The starting design was a 66-residue minibinder that rested two helices against its target, a STAS/SEC14 domain-containing protein from Planococcaceae. All structures and effects on binding described here were computed, not measured.

Target sequence: MLSFFTSKDEQTFAIEVEGKVTKDDLKKFDNVVFEKFRNDQKFNVYAVIGDIDTPTAGAMFEELAIDAKRWSQYNKLAVVSEKDWLDKVSGALDKLPGVQAKHFPMDQMEAAWDWIKER

Starting binder sequence: SEATRIADEFLELAVDIIQKGSGLRARRVAVLGIYSAIMIYYNPDDPRIVRSAADAFRSAVREYRQ

Predicted complex (target, then binder):
């Protein structure tokens, strides 16, 4: 399940991901981006990652298709989770050109907002 | 675990590809490697998921290097 919550920054989507992520969840996210931003506007994502089930192959391909369409719009990805391996994943994502990614433990949610708001 | 080591290797290979390559082909292969590692990290005890994710990335790397 992918749910939106109140963002502390007008250029940032705040999402919570828990349980099973479906194709419909990913389409919901894509539709919200379409409604809020023009195709030439960048945005950040602040994601709180709980315990999630593995996405299906179909959901993974849908995620890849959305990312390919919107890659130039992603700016900062803050990943808030107690999963230690997300630190390694965020480090790899941060090497991709045009995107900054950083992992924060759950007790550093405000530090993650501070990082998102940095110029 | 063996699955966790595979995921770690995939992250390292994905970073190597993006650091040594350029353009959209390198980026797409690197992102697939990162997603494959994520699938493995979530399912370290499911050999079907681990094999499927690993085969997908290894195939993409082989094609990229042609």
């Amino acid at each position: 399940m992918l749910s939106f919550f109140t963002s502390k920054d007008e250029q940032t989507f705040a999402i919570e991901v828990e349980g099973k992520v479906t194709k419909d969840d990913l389409k919901k996210f894509d539709n919200v981006v379409f409604e809020k931003f023009r195709n030439d506007q960048k945005f950040n994502v602040y994601a709180v990652i709980g315990d999630i089930d593995t996405p299906t192959a179909g959901a993974m391909f849908e995620e890849l298709a959305i990312d390919a369409k919107r890659w130039s719009q992603y700016n900062k990805l803050a990943v808030v989770s107690e999963k230690d391996w997300l630190d390694k994943v965020s480090g790899a994502l941060d090497k991709l050109p045009g995107v900054q990614a950083k992992h924060f433990p759950m007790d550093q949610m405000e530090a993650a907002w501070d990082w998102i708001k940095e110029r | 675990s063996e699955a966790t080591r595979i995921a770690d290797e995939f992250l390292e290979l994905a970073v190597d590809i993006i650091q040594k390559g350029s353009g959209l082909r390198a980026r797409r292969v690197a992102v697939l490697g990162i997603y494959s590692a994520i699938m493995i990290y979530y399912n370290p005890d499911d050999p079907r998921i681990v094999r499927s994710a690993a085969d997908a990335f290894r195939s993409a790397v082989r094609e990229y290097r042609q």

Along the binder's first helix, Asp8, Leu11, Val15 and Ile18 followed the target from Lys88 to Pro97. The second helix covered a largely nonpolar surface, setting Ile34 against target Ala92 and Leu93, Tyr35 against target Met60, Glu63 and Leu64, and Ile38, Tyr41 and Tyr42 around target Trp85. Each round made one swap in the best binder so far, termed the template, and was judged against it.

## Round 1: I34V

Ile34, in the binder's second helix, lay against target Ala92 and Leu93. After I34V, predicted binding was reduced, and the starting design remained the template. Valine kept Leu93 but no longer reached Ala92, which binder Leu11 picked up. Being one carbon smaller, it probably filled this nonpolar patch less completely.

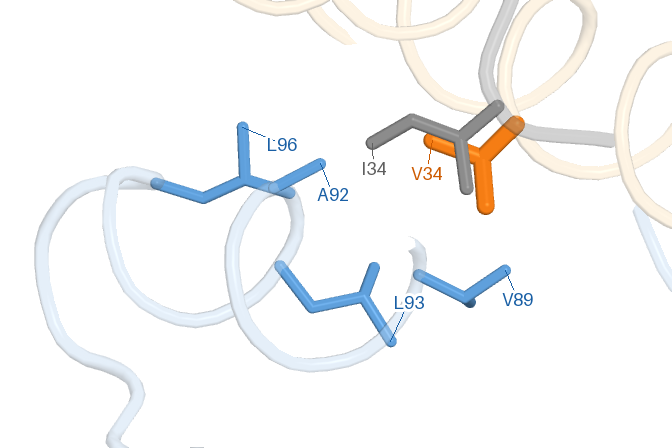
I34V beside target Val89, Ala92, Leu93 and Leu96, with the old side chain in gray, the new one in orange and target residues in blue. These views use one predicted model apiece and draw its polar contacts as dashes; the text follows the consensus of the predictions, so the two can differ.

## Round 2: R28Y

R28Y replaced a second-helix arginine that only grazed target Ala68. The prediction showed essentially no change from the template, which was retained. Tyrosine found no lasting contact, suggesting that neither side chain contributed much, although binder Leu11 again reached target Ala92.

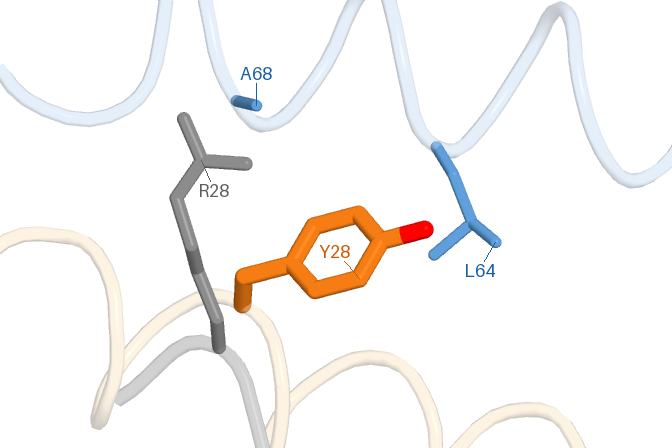
R28Y with target Leu64 and Ala68.

## Round 3: D8Q

Asp8, in the binder's first helix, leaned on target Lys88 and formed a salt bridge with it. The D8Q variant was predicted to bind far less avidly than the template and was set aside. Glutamine still touched Lys88, without the salt bridge. The lost charge need not have been the cause, since glutamine is also longer and may have fitted poorly here.

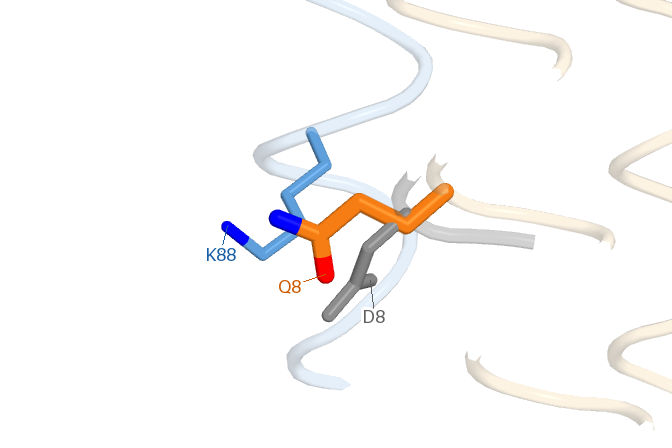
D8Q next to target Lys88.

## Round 4: L11K

Binder Leu11 rested on target Lys88 and Val89 from the first helix. Owing to L11K, the modelled complex weakened greatly, and leucine stayed. The variant could not be placed reliably on the target, so its contacts were unknown. A positive charge would plausibly be unwelcome between a valine and another lysine.

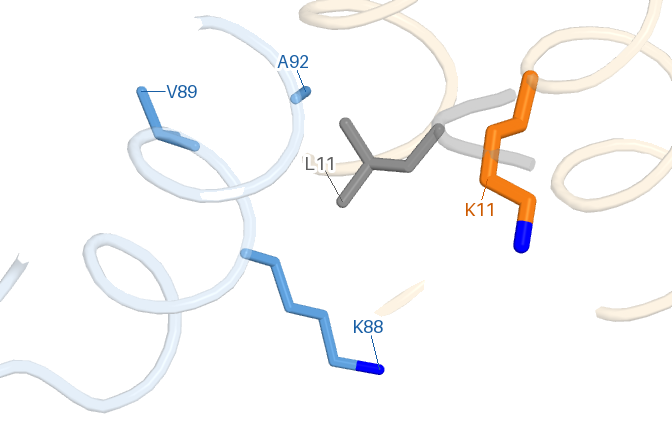
L11K with target Lys88, Val89 and Ala92.

## Round 5: L11M

L11M put methionine in place of the same leucine, which sat against target Lys88 and Val89. Predicted binding deteriorated sharply, and the swap was dropped. Methionine touched target Val89 and Ala92 but left Lys88, while binder Tyr35 gained a hydrogen bond to target Glu63. Hydrophobicity alone seemed insufficient, and leucine's compact, branched shape probably mattered.

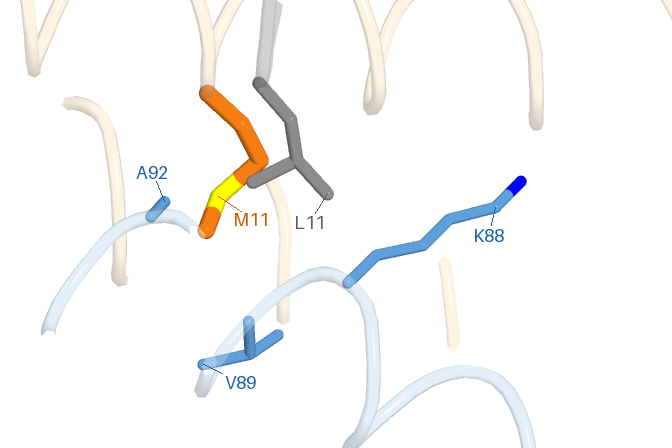
L11M near target Lys88, Val89 and Ala92.

## Round 6: R28V

R28V introduced a small, branched residue where binder Arg28 brushed target Ala68. It was expected to leave affinity intact and was not adopted. Valine made no persistent contact, and binder Met39 lost its contact with target Thr54. Position 28 appeared too peripheral for the lost length and charge to matter.

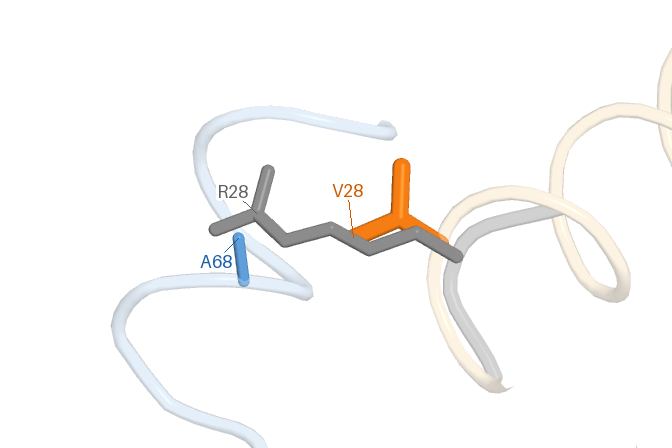
R28V beside target Ala68.

## Round 7: R28W

R28W exchanged the same arginine, marginally in contact with target Ala68, for tryptophan. Computed binding after the swap was about the same, and the template stood. The large ring did settle against Ala68, but covering so small a side chain at the rim apparently offered little.

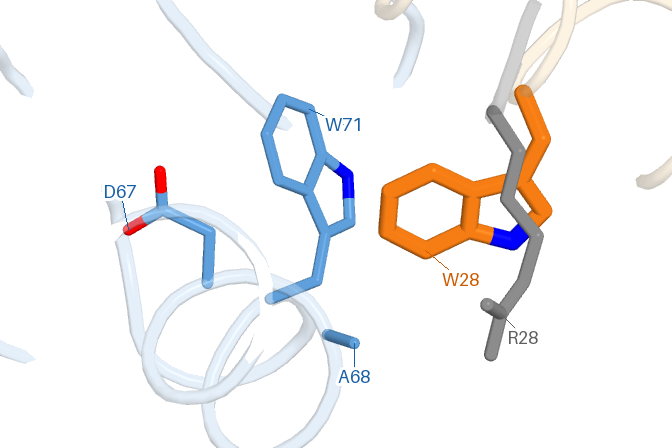
R28W with target Asp67, Ala68 and Trp71.

## Round 8: Y42M

Tyr42, at the end of the binder's second helix, contacted target Ile52, Lys83 and Trp85. Y42M registered as a predicted improvement and became the template. Methionine retained Ile52 and Trp85 but gave up Lys83. Elsewhere, target Ala92 passed from binder Ile34 to binder Leu11, and binder Tyr41 gained target Lys88. A flexible nonpolar chain may have suited this corner better than a rigid ring, letting its neighbours settle.

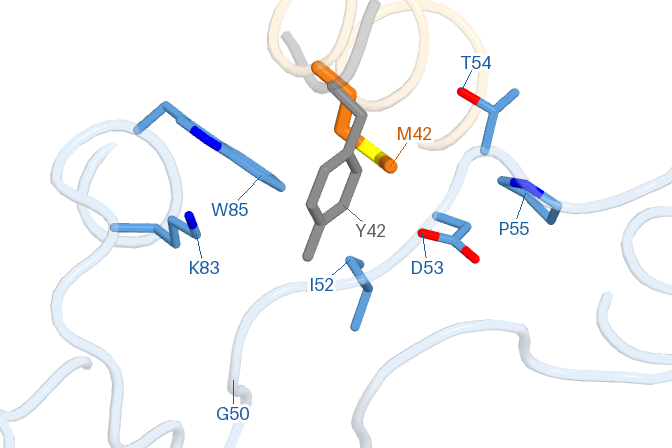
Y42M among target Ile52, Pro55, Lys83 and Trp85.

## Round 9: Y41W

In the new template, binder Tyr41 lay on target Trp85, Lys88 and Val89. The Y41W variant was predicted to bind much less avidly and was discarded. Tryptophan kept the same partners, while binder Leu11 lost target Val89 and binder Ile18 gained target Trp71. The larger ring may have displaced the first helix, though the contacts hardly explained so large a loss.

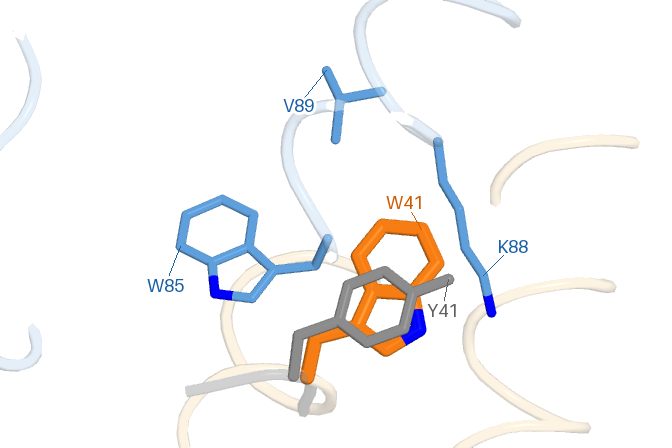
Y41W against target Trp85, Lys88 and Val89.

## Round 10: L11H

Binder Leu11 now touched target Lys88, Val89 and Ala92. With L11H, the complex was predicted to weaken severely, so the template was kept. No dependable binding arrangement emerged. Histidine's flat, polar ring was presumably a poor substitute for a branched hydrocarbon on this surface.

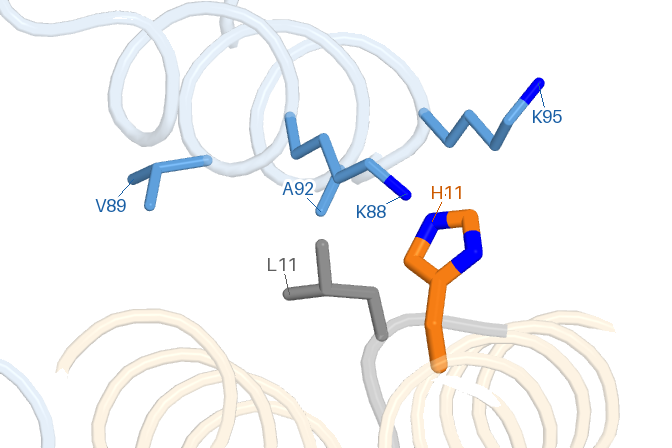
L11H with target Lys88, Val89, Ala92 and Lys95.

## Round 11: L11Y

L11Y placed a larger aromatic residue at the same site, where leucine met target Lys88, Val89 and Ala92. Modelled binding deteriorated greatly, and leucine was again retained. The binder's position on the target was uncertain, but a reasonable inference was that tyrosine was too bulky for a space that suited leucine.

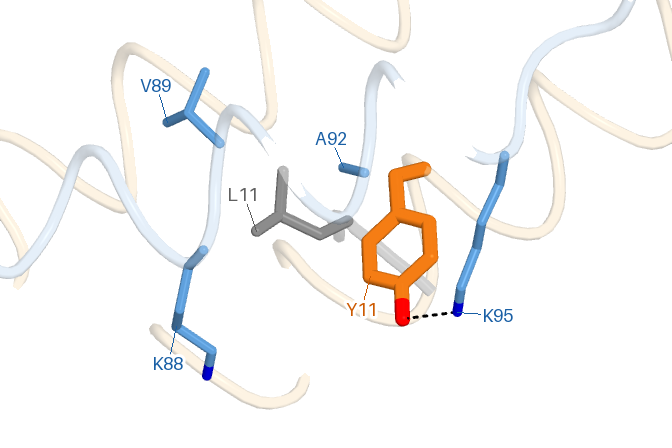
L11Y near target Lys88, Val89, Ala92 and Lys95.

## Round 12: I18A

Ile18, late in the binder's first helix, pressed on the target loop residues Leu96 and Pro97. I18A was expected to raise affinity, and the template became Y42M+I18A. Alanine left both loop residues and touched target Trp71 instead. Removing bulk may have eased crowding against the loop, and alanine's strong preference for helices could also have helped.

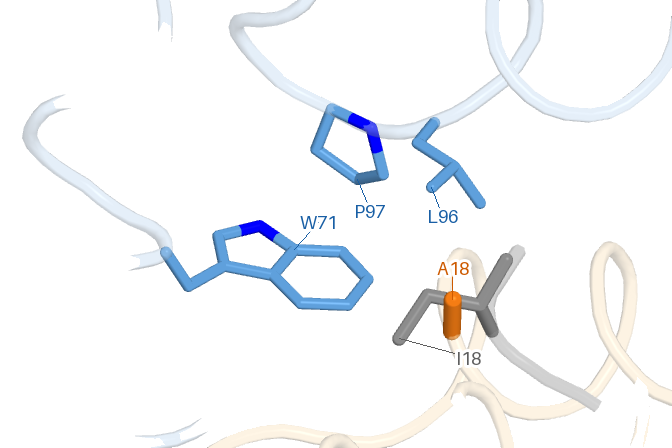
I18A with target Trp71, Leu96 and Pro97.

## Round 13: I38Y

Ile38, in the binder's second helix, nestled against target Trp85 and Val89. Predicted binding after I38Y was reduced, and the swap was not kept. Tyrosine held Trp85 and reached target Ile52 and Leu86, but left Val89. Binder Ile34 gained contacts, whereas binder Leu11, Ala18 and Val31 lost target Val89, Trp71 and Asp67, respectively. Such scattered changes suggested that the binder had shifted to accommodate the ring.

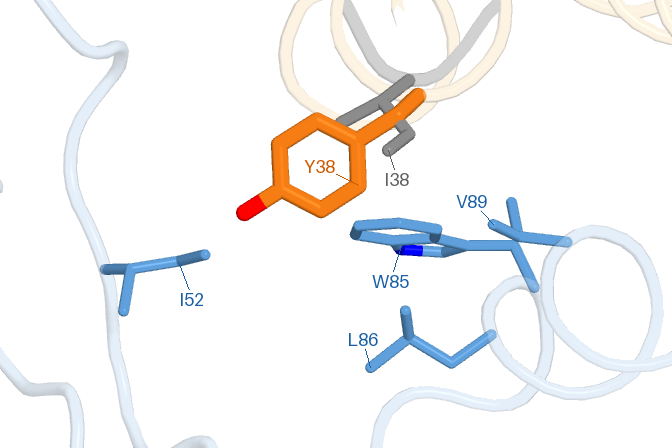
I38Y among target Ile52, Trp85, Leu86 and Val89.

## Round 14: D8N

D8N replaced binder Asp8, the salt-bridge partner of target Lys88, with a neutral residue of similar size. The computed result was no appreciable change from the template, which kept aspartate. Asparagine made no salt bridge and scarcely reached Lys88. Set beside D8Q, this implied that a short side chain mattered more than charge, although the two swaps were made on different templates.

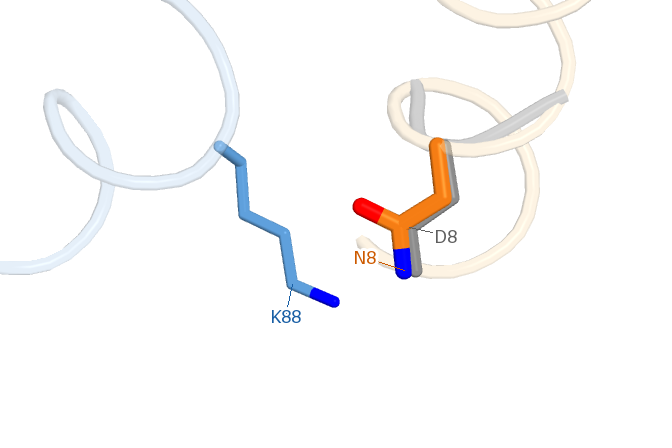
D8N next to target Lys88.

## Round 15: V31L

Val31, in the binder's second helix, contacted target Leu64, Asp67 and Trp71. The V31L variant was predicted to bind more avidly and was carried forward, giving Y42M+I18A+V31L. Leucine kept Asp67 and Trp71 and traded Leu64 for target Ala68. Binder Tyr35 and Met42 also picked up target Met60 and Asp53, respectively. Leucine's longer reach probably fitted this helical face better, and it favors helices more than valine does.

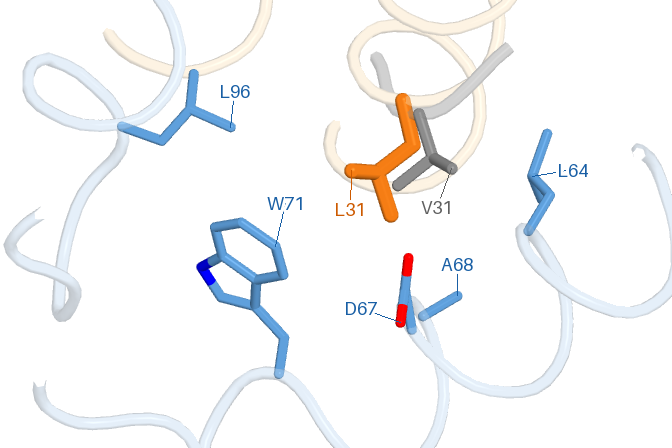
V31L with target Leu64, Asp67, Ala68 and Trp71.

## Round 16: V15W

Val15, in the binder's first helix, sat on target Ala92 and Lys95. Owing to V15W, the modelled complex weakened substantially, and valine stayed. Tryptophan touched only Lys95, while binder Ile34 took up Ala92. Binder Gln19 lost its hydrogen bond to the target Lys95 backbone, and binder Met42 lost target Asp53. The ring was probably too large for this close approach between helices.

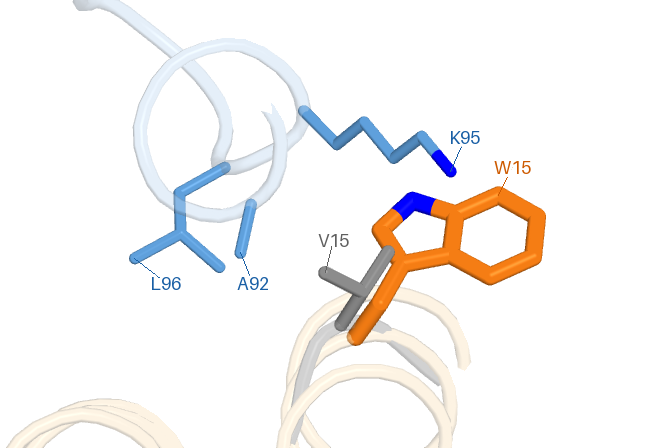
V15W beside target Ala92, Lys95 and Leu96.

## Round 17: Y35Q

Binder Tyr35 extended from the second helix across target Met60, Glu63 and Leu64, and hydrogen-bonded to target Asp67. With Y35Q, predicted binding held steady, and the template was unchanged. Glutamine lay against Met60 and formed a hydrogen bond to its backbone, which may have offset the loss of the ring's broader contacts.

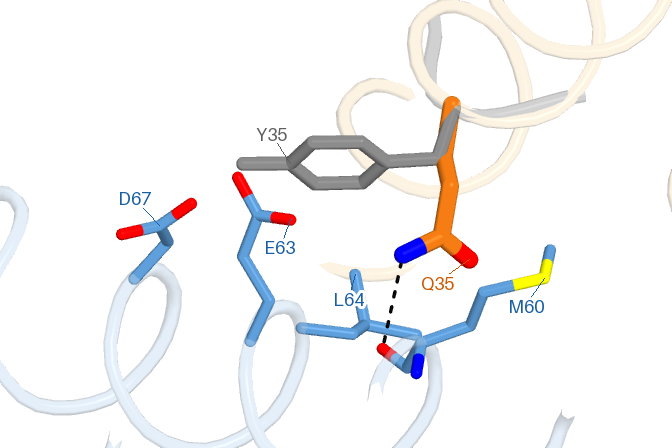
Y35Q with target Met60, Glu63, Leu64 and Asp67.

## Round 18: L24D

Leu24, early in the binder's second helix, rested on target Ala68. L24D was expected to leave affinity much as it was and was not adopted. Aspartate only skimmed Ala68, and binder Arg27 lost its hydrogen bond to that residue's backbone. Meanwhile, binder Arg28 gained Ala68 and binder Ala18 gained target Leu96. This edge was probably exposed enough to accept a charge.

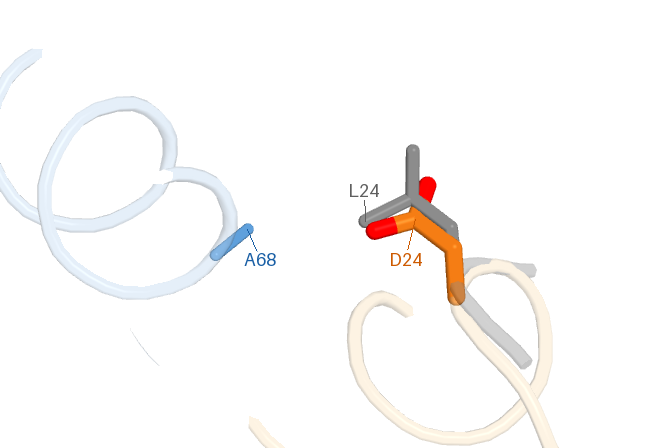
L24D near target Ala68.

## Round 19: L24M

L24M substituted methionine for the same leucine next to target Ala68. Binding after the swap was predicted to be essentially unchanged, and leucine remained. Methionine preserved the contact, consistent with a peripheral site that demanded little of its side chain.

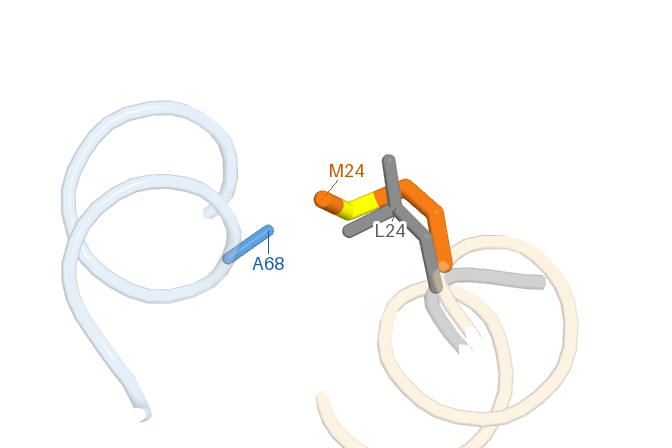
L24M beside target Ala68.

## The resulting design and the target's preferences

The best design in the series was Y42M+I18A+V31L. It was predicted to bind far better than the starting design, and its interface was modelled with confidence.

Final binder sequence: SEATRIADEFLELAVDIAQKGSGLRARRVALLGIYSAIMIYMNPDDPRIVRSAADAFRSAVREYRQ

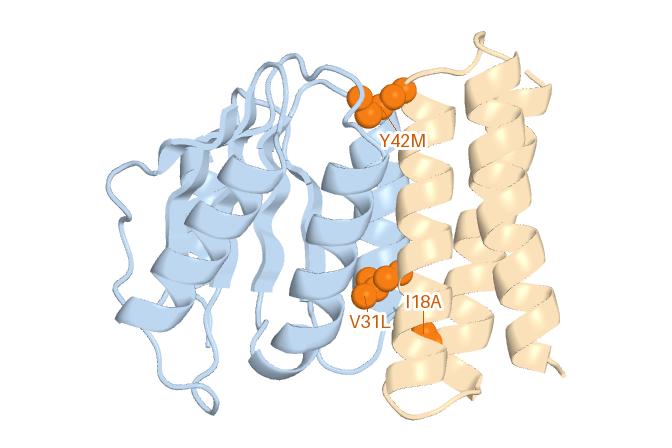
The whole final complex, with the target in pale blue, the binder in pale orange and the side chains changed by Y42M+I18A+V31L as orange spheres.

The predictions favored a binder whose nonpolar side chains were closely matched in size to the target surface. On the first helix, this meant leucine at 11 against target Lys88 and Ala92, a compact valine at 15 against target Ala92 and Lys95, and alanine in preference to isoleucine at 18. Position 8 suited a short polar residue, either aspartate or asparagine. On the second helix, they favored leucine at 31 beside target Trp71, isoleucine at 34 on target Leu93, and binder Ile38, Tyr41 and a flexible Met42 around target Trp85.

Binder positions 24 and 28 tolerated every replacement tried, and position 35 accepted glutamine as readily as tyrosine. The predictions argued against larger aromatic residues at 11, 15, 38 and 41, against lysine, histidine or even methionine at 11, and against lengthening position 8 to glutamine or shortening position 34 to valine.